# Reshaping an antibody Fv against an archaeal TfoX domain

The target is an archaeal TfoX N-terminal domain-containing protein, of which this sequence may be just one domain.

Target sequence: MPSGANSLEKVRSVLPEITARKMMGEYLLYMDGILFGGIYDDRLLLKITKASSTMLKEYDSALPYDGGGEMILFSEPYDEELLKKVVMAMVPELRK

Starting Fv: VH: QVQLVQSGAEVKKPGSSVKVSCKASGGDFSKLSISWVRQAPGQGLEWMGGIVIRYDMANYAQKFQGRVTITADESSAYMELSSLRSEDTAVYYCATRDKNTNILNFLYWGQGTLVTVSS VL: DIQMTQSPSTLSASVGDRVTITCRASQNIFKVLAWYQQKPGKAPNLLIYKASKLLTGVPSRFSGSGSGTEFTLTISSLQPDDLATYYCQQRFDEVTFGQGTKVEVK

Predicted starting complex, target first:
């Protein structure tokens, strides 16, 4: 599997409210039913939104796959408080 | 440093197919993804699709869905365009990013392959 | 599908002039924009990524700016080696290029 269950468990330990859907060996991540990012090749990638790009000022970029669009790479070790704040701020933006 | 070398120019009739090759060297091919970009004479650049080598996973621009097939083997990527029309006359490039950096845009390009479609 | 529109299509300038090229996206792409230079008979060369980050080895007279839907490439003092066609590219959702801007000498 390109992304292992251990990578998902690390993210769920910070964000226990998320749900995940496995797709093509990767994980799609949902908060409150809203897709906000995924785990791709054991990397946590977040969608680029006003909140995520503003709160994560000097973020690294990555592709979920090389035909896809740019996302924000949220690197380990996770800043748990920042991750919680960013994801919670992204959800209202993505719901609209 | 990745080097991309493409197959030679081709002359094709309308309705036929063409398959252009792109041989990669100077890196770990299995970790690359290869995109295909074409340029008609006097026109701009147009992304056609690409392949993630490790997963053998191809993605296509909507305009080319159904006519283009992108594949790979141990050292080369291939782009096949079917049902050729005169409008498909273009230079076809393969390109890739630098996997060792945070730069996601196309840094390494093949030399281009001219495909001429004439009736 | 995100459309990228460049202006002008052709630009004539003298050596030493400040040159500005504009690229507009049909929707917000934040800073997910790159600029390429292409000389006749050659593959494109990457100049700028993330709207404003200059690739190593690119002369400092090149700069990029913008976010959202409007972006600019600036050449502070045009040199003969800068005569080329310039393309913007978004990579926020798939990949699309602008139609290009040809820079010519007056």
């Amino acid at each position: 599997m390109p992304s292992g269950a251990n990578s998902l468990e690390k993210v769920r330990s910070v964000l226990p409210e998320i749900t995940a859907r496995k797709m093509m060996g990767e994980y799609l991540l949902y908060m409150d039913g809203i897709l906000f990012g995924g785990i791709y090749d054991d990397r946590l990638l977040l969608k680029i939104t006003k909140a995520s790009s503003t709160m994560l000022k000097e973020y690294d970029s990555a592709l979920p796959y090389d035909g896809g669009g740019e996302m924000i790479l949220f690197s380990e070790p996770y800043d748990e408080e920042l991750l919680k704040k960013v994801v919670m701020a992204m959800v209202p933006e993505l719901r609209k | 440093q990745v080097q991309l070398v493409q197959s030679g120019a081709e002359v094709k009739k309308p309705g036929s197919s063409v398959k252009v090759s792109c041989k990669a060297s100077g890196g770990d091919f299995s970790k690359l993804s290869i995109s295909w970009v074409r340029q008609a004479p006097g026109q701009g650049l147009e992304w056609m699709g690409g392949i993630v080598i490790r997963y053998d996973m191809a993605n296509y621009a909507q305009k080319f869905q159904g006519r283009v097939t992108i594949t790979a083997d141990e050292s080369s990527a291939y782009m096949e365009l079917s049902s050729l029309r005169s409008e498909d006359t273009a230079v076809y490039y393969c390109a890739t990013r630098d996997k060792n950096t945070n730069i996601l845009n196309f840094l390494y390009w093949g030399q281009g392959t001219l495909v001429t479609v004439s009736s | 599908d995100i459309q990228m529109t460049q202006s002008p299509s052709t630009l004539s300038a003298s050596v030493g002039d400040r040159v500005t090229i504009t690229c507009r996206a049909s929707q917000n792409i934040f800073k997910v924009l790159a600029w390429y230079q292409q000389k006749p008979g050659k593959a494109p060369n990457l100049l700028i990524y993330k709207a404003s980050k200059l690739l190593t080895g690119v002369p400092s007279r090149f700069s990029g700016s913008g976010s959202g839907t409007e972006f600019t490439l600036t050449i502070s003092s045009l040199q003969p080696d800068d005569l080329a066609t310039y393309y913007c590219q978004q990579r926020f959702d798939e990949v699309t290029f602008g139609q290009g801007t040809k820079v010519e000498v007056k």

The site was mostly loop, centred on the target's Glu58 to Glu70 stretch, with Ile48, Thr49 and Lys50 alongside and Met1 at the edge. No experimental measurements were used, so every structure and binding effect here is a computational prediction.

The prefixes H: and L: mark the antibody's heavy and light chains, and unprefixed residues belong to the target. Numbering runs sequentially along each chain. Each candidate was built from and compared with the parent, the best design up to that point.

## Candidate 1: H:N102D/L:F30S

H:Asn102, in CDR-H3, lay against Asp60, while L:Phe30, in CDR-L1, covered Ile48, Thr49 and Lys50. The paired swaps made the Fv far less sticky in the model, and it could not be placed reliably. A carboxylate beside Asp60 may have been repelled, and serine offers little of a phenyl ring's surface, but either could have been responsible.

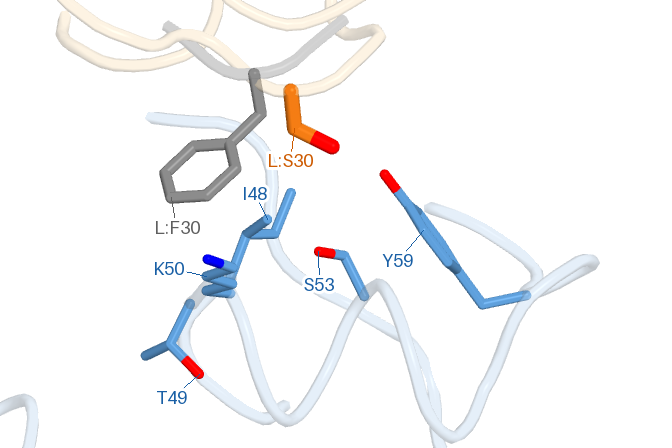
L:F30S near Ile48, Thr49 and Lys50, with the old side chain gray, the new one orange and target residues blue. Dashes in these pictures mark polar contacts in a single prediction; the discussion ignores those that don't recur across predictions.

## Candidate 2: H:R54H/H:N59T

In CDR-H2, H:Arg54 formed a salt bridge with Asp41, and H:Asn59 rested on Tyr65 and Gly67. With both swapped, modelled binding held steady. The histidine leaned on Met1 and the threonine kept only Gly67, so the salt bridge looked dispensable. The parent was retained.

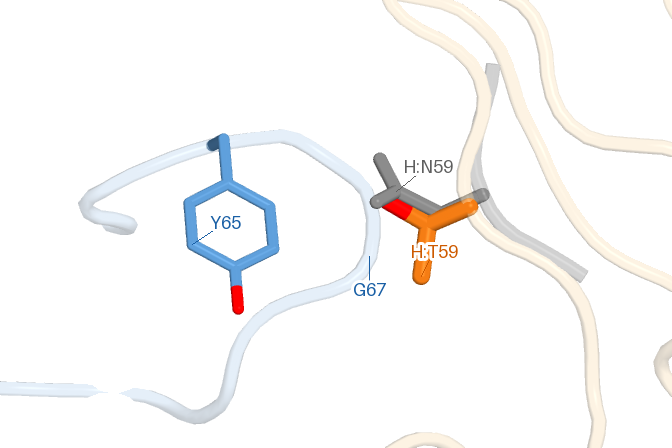
H:N59T beside Tyr65 and Gly67.

## Candidate 3: H:L104Q/L:V32H

H:Leu104, in CDR-H3, sat against Ser61, Ala62, Leu63 and Glu70, and L:Val32, in CDR-L1, also met Glu70. Against the parent, these swaps lowered predicted affinity sharply. No dependable binding geometry emerged. Both put polar groups in place of aliphatic ones around Glu70, and this pair alone could not show which mattered.

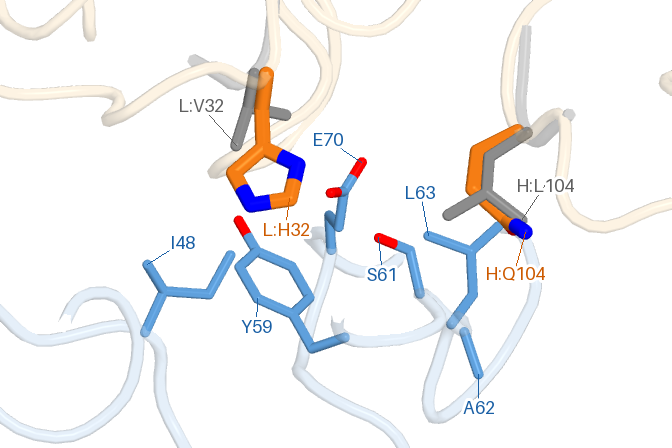
H:L104Q/L:V32H laid onto the parent's pose, near Ser61, Ala62, Leu63 and Glu70.

## Candidate 4: H:L32V/H:S33G

In CDR-H1, H:Leu32 had no consistent target contact, while H:Ser33 touched and hydrogen-bonded to Asp66. Predicted affinity for the double swap stayed about the same, and it was not kept. The valine grazed Asp66 and the glycine bonded to it through the backbone, which perhaps stood in for the lost hydroxyl.

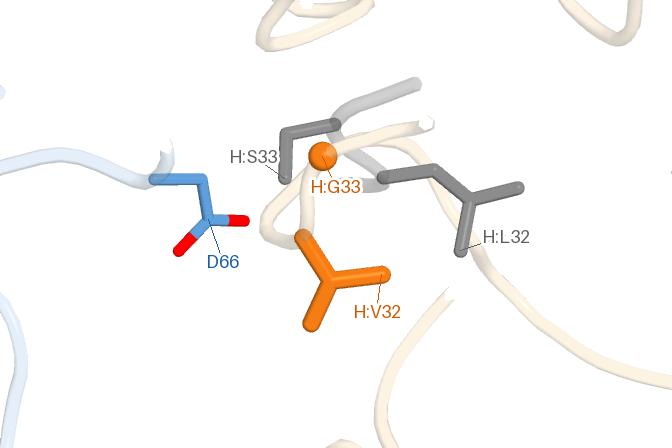
H:L32V/H:S33G beside Asp66.

## Candidate 5: H:L104P

This swap put proline in place of the leucine lying across Ser61, Ala62, Leu63 and Glu70. It left the Fv less sticky by prediction, with its placement uncertain. Proline restricts the backbone and has little reach, so it may have distorted CDR-H3 or left that surface uncovered.

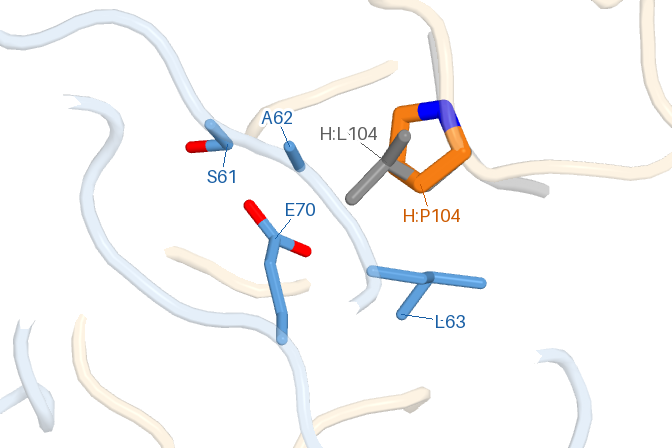
H:L104P near Ser61, Ala62, Leu63 and Glu70.

## Candidate 6: H:L104Q

The same leucine was next replaced by glutamine alone. Binding held steady, per the model, and the parent stood. Glutamine preserved leucine's contacts and added a hydrogen bond to the Ser61 backbone, which may have just repaid the cost of burying an amide. This pointed to L:V32H, alone or in combination, as the trouble in candidate 3.

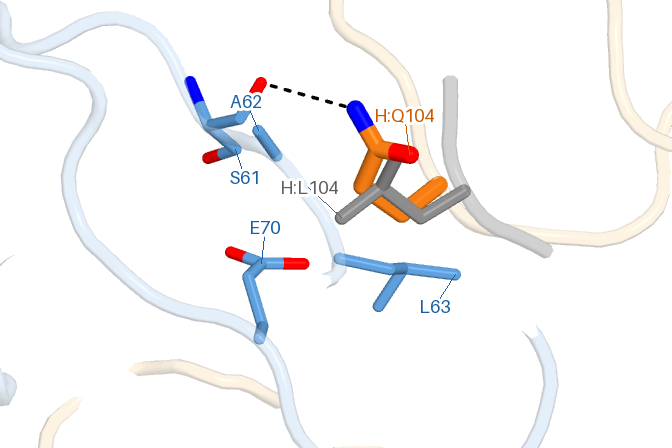
H:L104Q against Ser61, Ala62, Leu63 and Glu70.

## Candidate 7: H:Y55S

H:Tyr55, in CDR-H2, only brushed Pro2, Glu26 and Asp41. Relative to the parent, serine here raised predicted affinity, and this became the new parent. The serine had no lasting target contact, and both the H:Ser33 hydrogen bond to Asp66 and the H:Met57 contact with Tyr65 disappeared. The contacts did not explain the gain, though shedding a bulky, poorly engaged ring may have eased the fit.

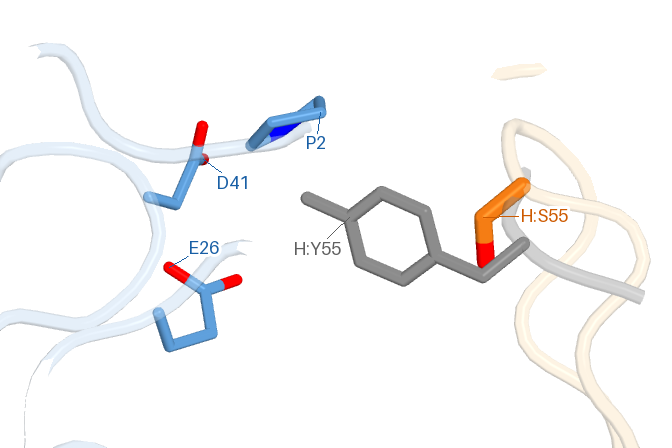
H:Y55S near Pro2, Glu26 and Asp41.

## Candidate 8: H:V52G/L:F92W

H:Val52, in CDR-H2, pressed against Asp66, and L:Phe92, in CDR-L3, skimmed Ile48, Gly69 and Glu70. Predicted affinity for this variant went down. Yet the glycine made a backbone hydrogen bond to Asp66, and the tryptophan lay on Ile48 and bonded to its backbone. H:Ser33 and H:Asn59 also engaged Asp66. Lost valine packing or the larger indole might have outweighed these additions.

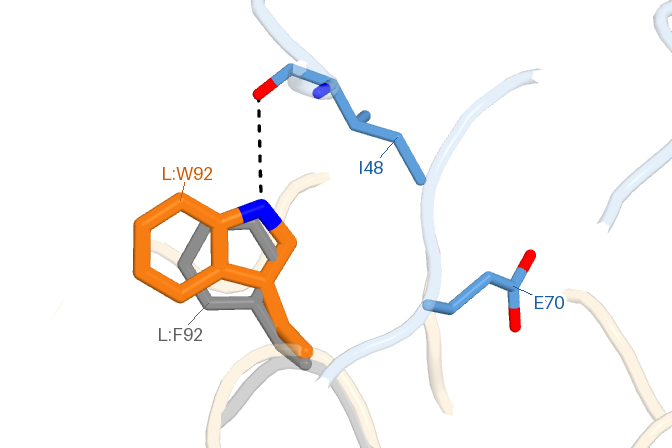
L:F92W beside Ile48 and Glu70.

## Candidate 9: H:Y55S parent with L:D93S

L:Asp93, in CDR-L3, made only glancing contact with Gly69. Serine left the modelled Fv no more or less sticky and was not adopted. It touched Gly69 just as lightly, suggesting that the charge contributed little.

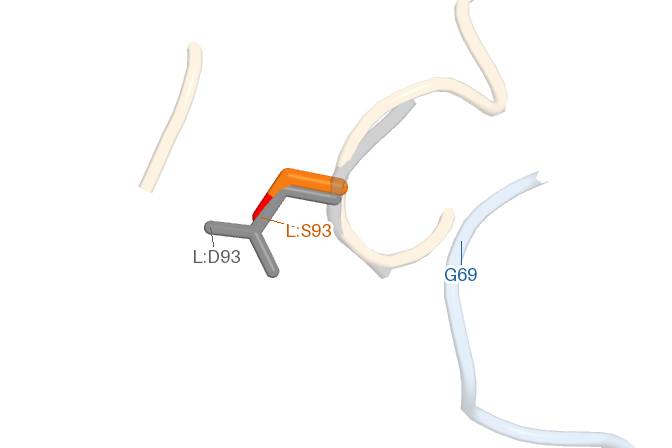
L:D93S next to Gly69.

## Candidate 10: H:R54L

In this parent, H:Arg54 lay along Met1 as well as pairing with Asp41. With leucine there, computed binding was about level, and the parent stayed. Leucine kept the Met1 contact without the salt bridge. Exposed ion pairs often yield little because water competes for both partners, which would also fit candidate 2.

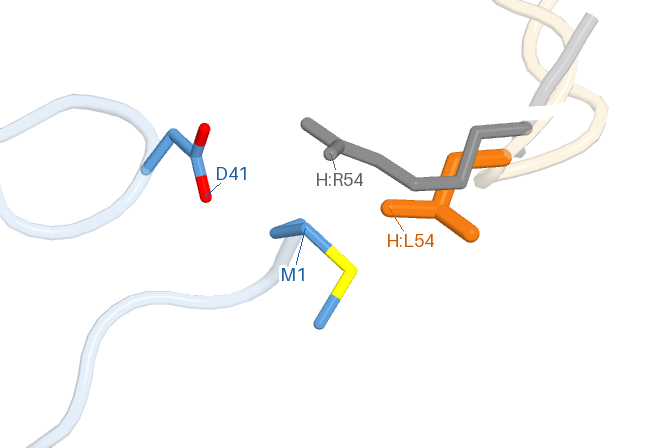
H:R54L near Met1 and Asp41.

## Candidate 11: H:R54H/L:F92I

These swaps replaced the arginine at Met1 and Asp41 and the phenylalanine skimming Ile48, Gly69 and Glu70. Together they took predicted affinity below the parent's. The histidine only grazed Met1, and the isoleucine kept the same faint contacts as phenylalanine. Hydrogen bonds appeared from H:Ser33 to Asp66 and from L:Arg91 to the Gly68 backbone. Since H:Arg54 had been replaceable before, L:F92I was the likelier cause, though it was not isolated.

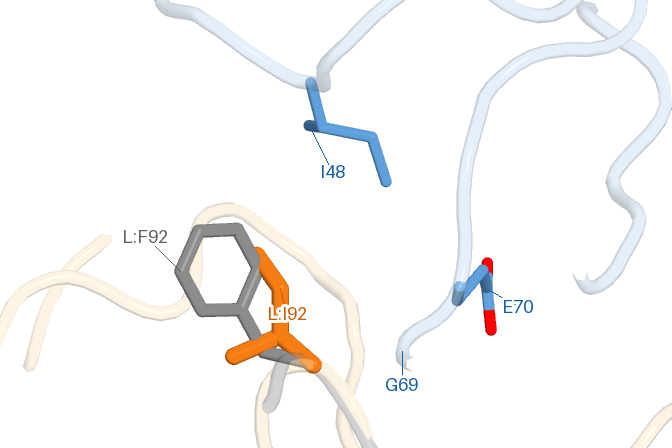
L:F92I beside Ile48, Gly69 and Glu70.

## Candidate 12: H:R54H/L:R91K

The same histidine swap was paired with a change at L:Arg91, in CDR-L3, which rested on Leu63 and shared a backbone-to-backbone hydrogen bond with Glu70. Predicted affinity fell. Lysine kept that bond but lost Leu63, the histidine again only grazed Met1, and H:Ser33 regained its bond to Asp66. Charge alone seemed insufficient at L:91, where arginine's longer, flat-ended side chain may fit better, although H:R54H could have contributed.

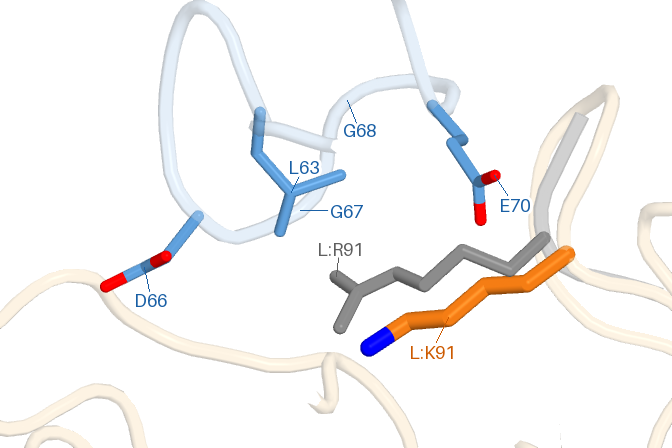
L:R91K among Leu63, Asp66 and Glu70.

## Candidate 13: H:N59H/L:R91Y

H:Asn59 by now only brushed Tyr65 and Asp66, while L:Arg91 held Leu63 and the Glu70 backbone. The two swaps made the Fv far less sticky in the prediction. The histidine settled on Tyr65 and H:Met57 met Met24. The tyrosine kept the backbone bond and leaned on Glu70, but left Leu63. Elsewhere, H:Asn102 lost its hydrogen bond and packing with Asp60, and L:Lys50 its bond to the Tyr59 backbone. One or both new rings may have disturbed the seating of the target loop.

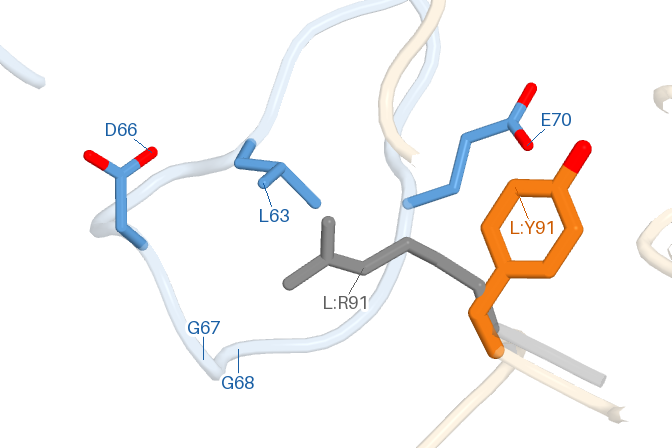
L:R91Y among Leu63, Asp66 and Glu70.

## Candidate 14: L:F92H

Here L:Phe92, lightly touching Ile48, Gly69 and Glu70, was changed alone. Binding dropped, per the model. Histidine made the same light contacts, so these offered no explanation. Together with the tryptophan and isoleucine candidates, this suggested that phenylalanine's particular size and nonpolar shape mattered, perhaps in supporting CDR-L3.

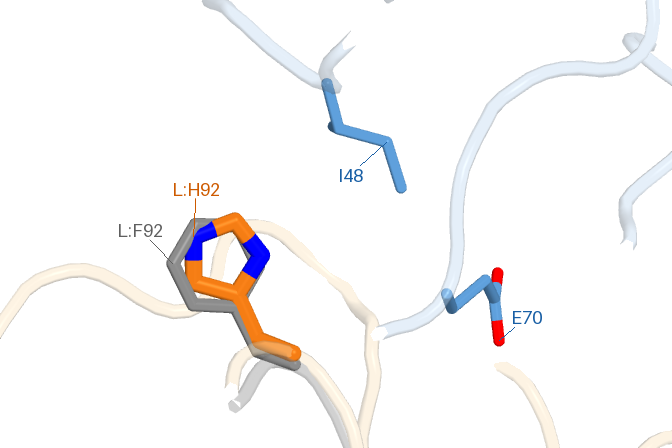
L:F92H beside Ile48 and Glu70.

## Candidate 15: H:G50Q/L:K50R

H:Gly50, in CDR-H2, just reached Asp66, and L:Lys50, in CDR-L2, hydrogen-bonded to Ser61 and the Tyr59 backbone. With the parent as baseline, the pair cut predicted affinity steeply. The glutamine grazed Gly67. The arginine lay against Asp60 and Ser61, formed a salt bridge with the former and bonded to the latter, but lost Tyr59. The Fv also shifted, breaking the backbone bond between L:Arg91 and Glu70. Added bulk at either position could have displaced it.

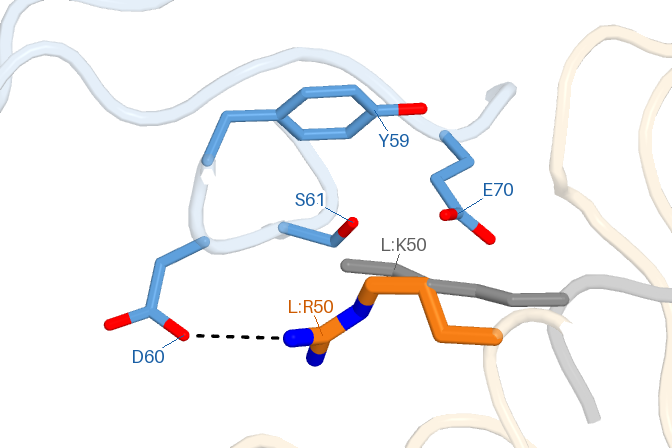
L:K50R near Tyr59, Asp60 and Ser61.

## Candidate 16: H:N102Y/H:L104Q

H:Asn102 touched and hydrogen-bonded to Asp60, and H:Leu104 covered Ser61, Ala62, Leu63 and Glu70. Predicted affinity for the pair went up, making it the new parent. The tyrosine gave up the hydrogen bond but stretched across Asp60 to Leu73. The glutamine kept leucine's contacts and again bonded to the Ser61 backbone, while L:Lys50 lost its bond to Ser61. Glutamine alone had been neutral in an earlier parent, so the ring's hydrophobic reach was a plausible source of the gain, but the swaps may have cooperated.

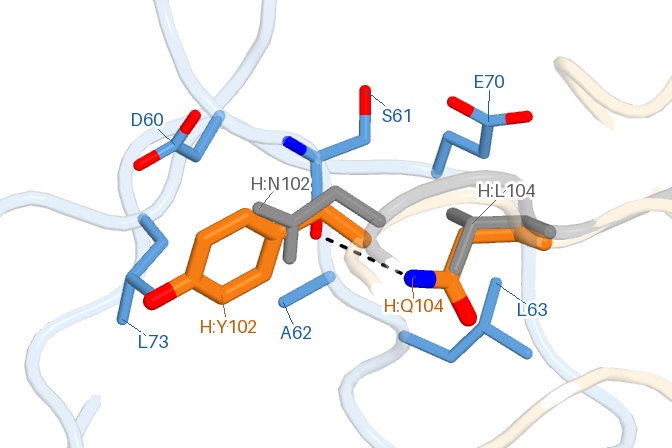
H:N102Y/H:L104Q against Asp60, Ser61, Leu63, Glu70 and Leu73.

## Candidate 17: H:R54S/H:Y102R

H:Arg54 now touched only Met1, and H:Tyr102 spanned Asp60 and Leu73. Swapping both rendered the Fv less sticky by prediction. The serine had no stable contact. The new arginine lay on Asp60 and formed a salt bridge with it but missed Leu73, while H:Arg97 picked up Leu63. The ion pair apparently did not make up for lost packing at Leu73, Met1 or both.

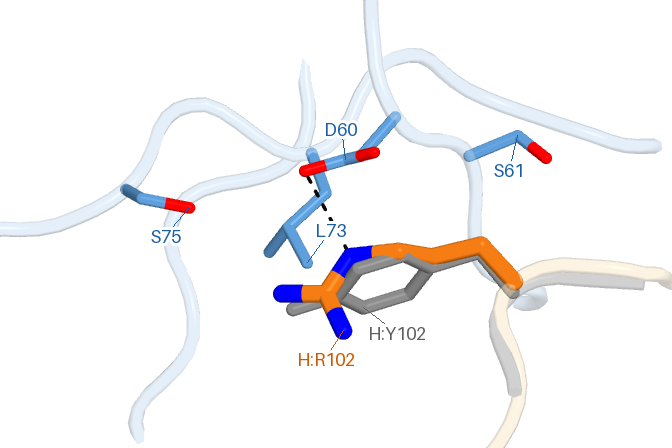
H:Y102R near Asp60 and Leu73.

## What this target wants from a binder

Candidate 16 was the best design, carrying H:Y55S/H:N102Y/H:L104Q. It was predicted to bind far better than the starting Fv, with moderate confidence in the modelled interface.

Final Fv: VH: QVQLVQSGAEVKKPGSSVKVSCKASGGDFSKLSISWVRQAPGQGLEWMGGIVIRSDMANYAQKFQGRVTITADESSAYMELSSLRSEDTAVYYCATRDKNTYIQNFLYWGQGTLVTVSS VL: DIQMTQSPSTLSASVGDRVTITCRASQNIFKVLAWYQQKPGKAPNLLIYKASKLLTGVPSRFSGSGSGTEFTLTISSLQPDDLATYYCQQRFDEVTFGQGTKVEVK

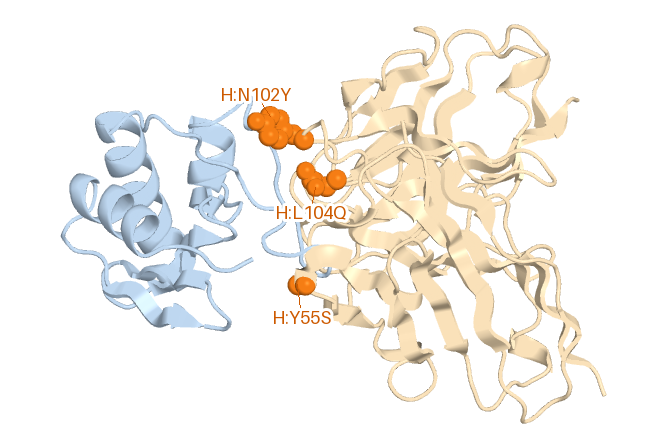
The final complex, with the target pale blue, the Fv pale orange and side chains that differ from the start as orange spheres.

The predictions favored close coverage of the Glu58 to Glu70 loop. In CDR-H3, that meant tyrosine at H:102 reaching Leu73, and glutamine or leucine at H:104 over Ser61 to Leu63. In the light chain, they favored keeping L:Arg91 on Leu63 and bonded to the Asp66 and Glu70 backbone, with phenylalanine beside it at L:92. L:Phe30 on Ile48 and Thr49, compact L:Val32 at Glu70, and L:Lys50 on the Tyr59 backbone also appeared worth keeping, though each was changed only in pairs.

In the final model, Asp66 was held by H:Ser33, H:Val52 and a salt bridge from H:Arg97, while L:Lys53 paired with Glu58; neither of those basic residues was varied. At the rim, a small serine was favored over tyrosine at H:55, while H:54 and L:93 tolerated some change.

The predictions argued against proline at H:104 and histidine at L:92 and, less directly, against an acid facing Asp60 or extra bulk at L:32, H:50 and L:50. New salt bridges and hydrogen bonds were no guarantee of better predicted binding when packing was lost or the Fv shifted on the loop.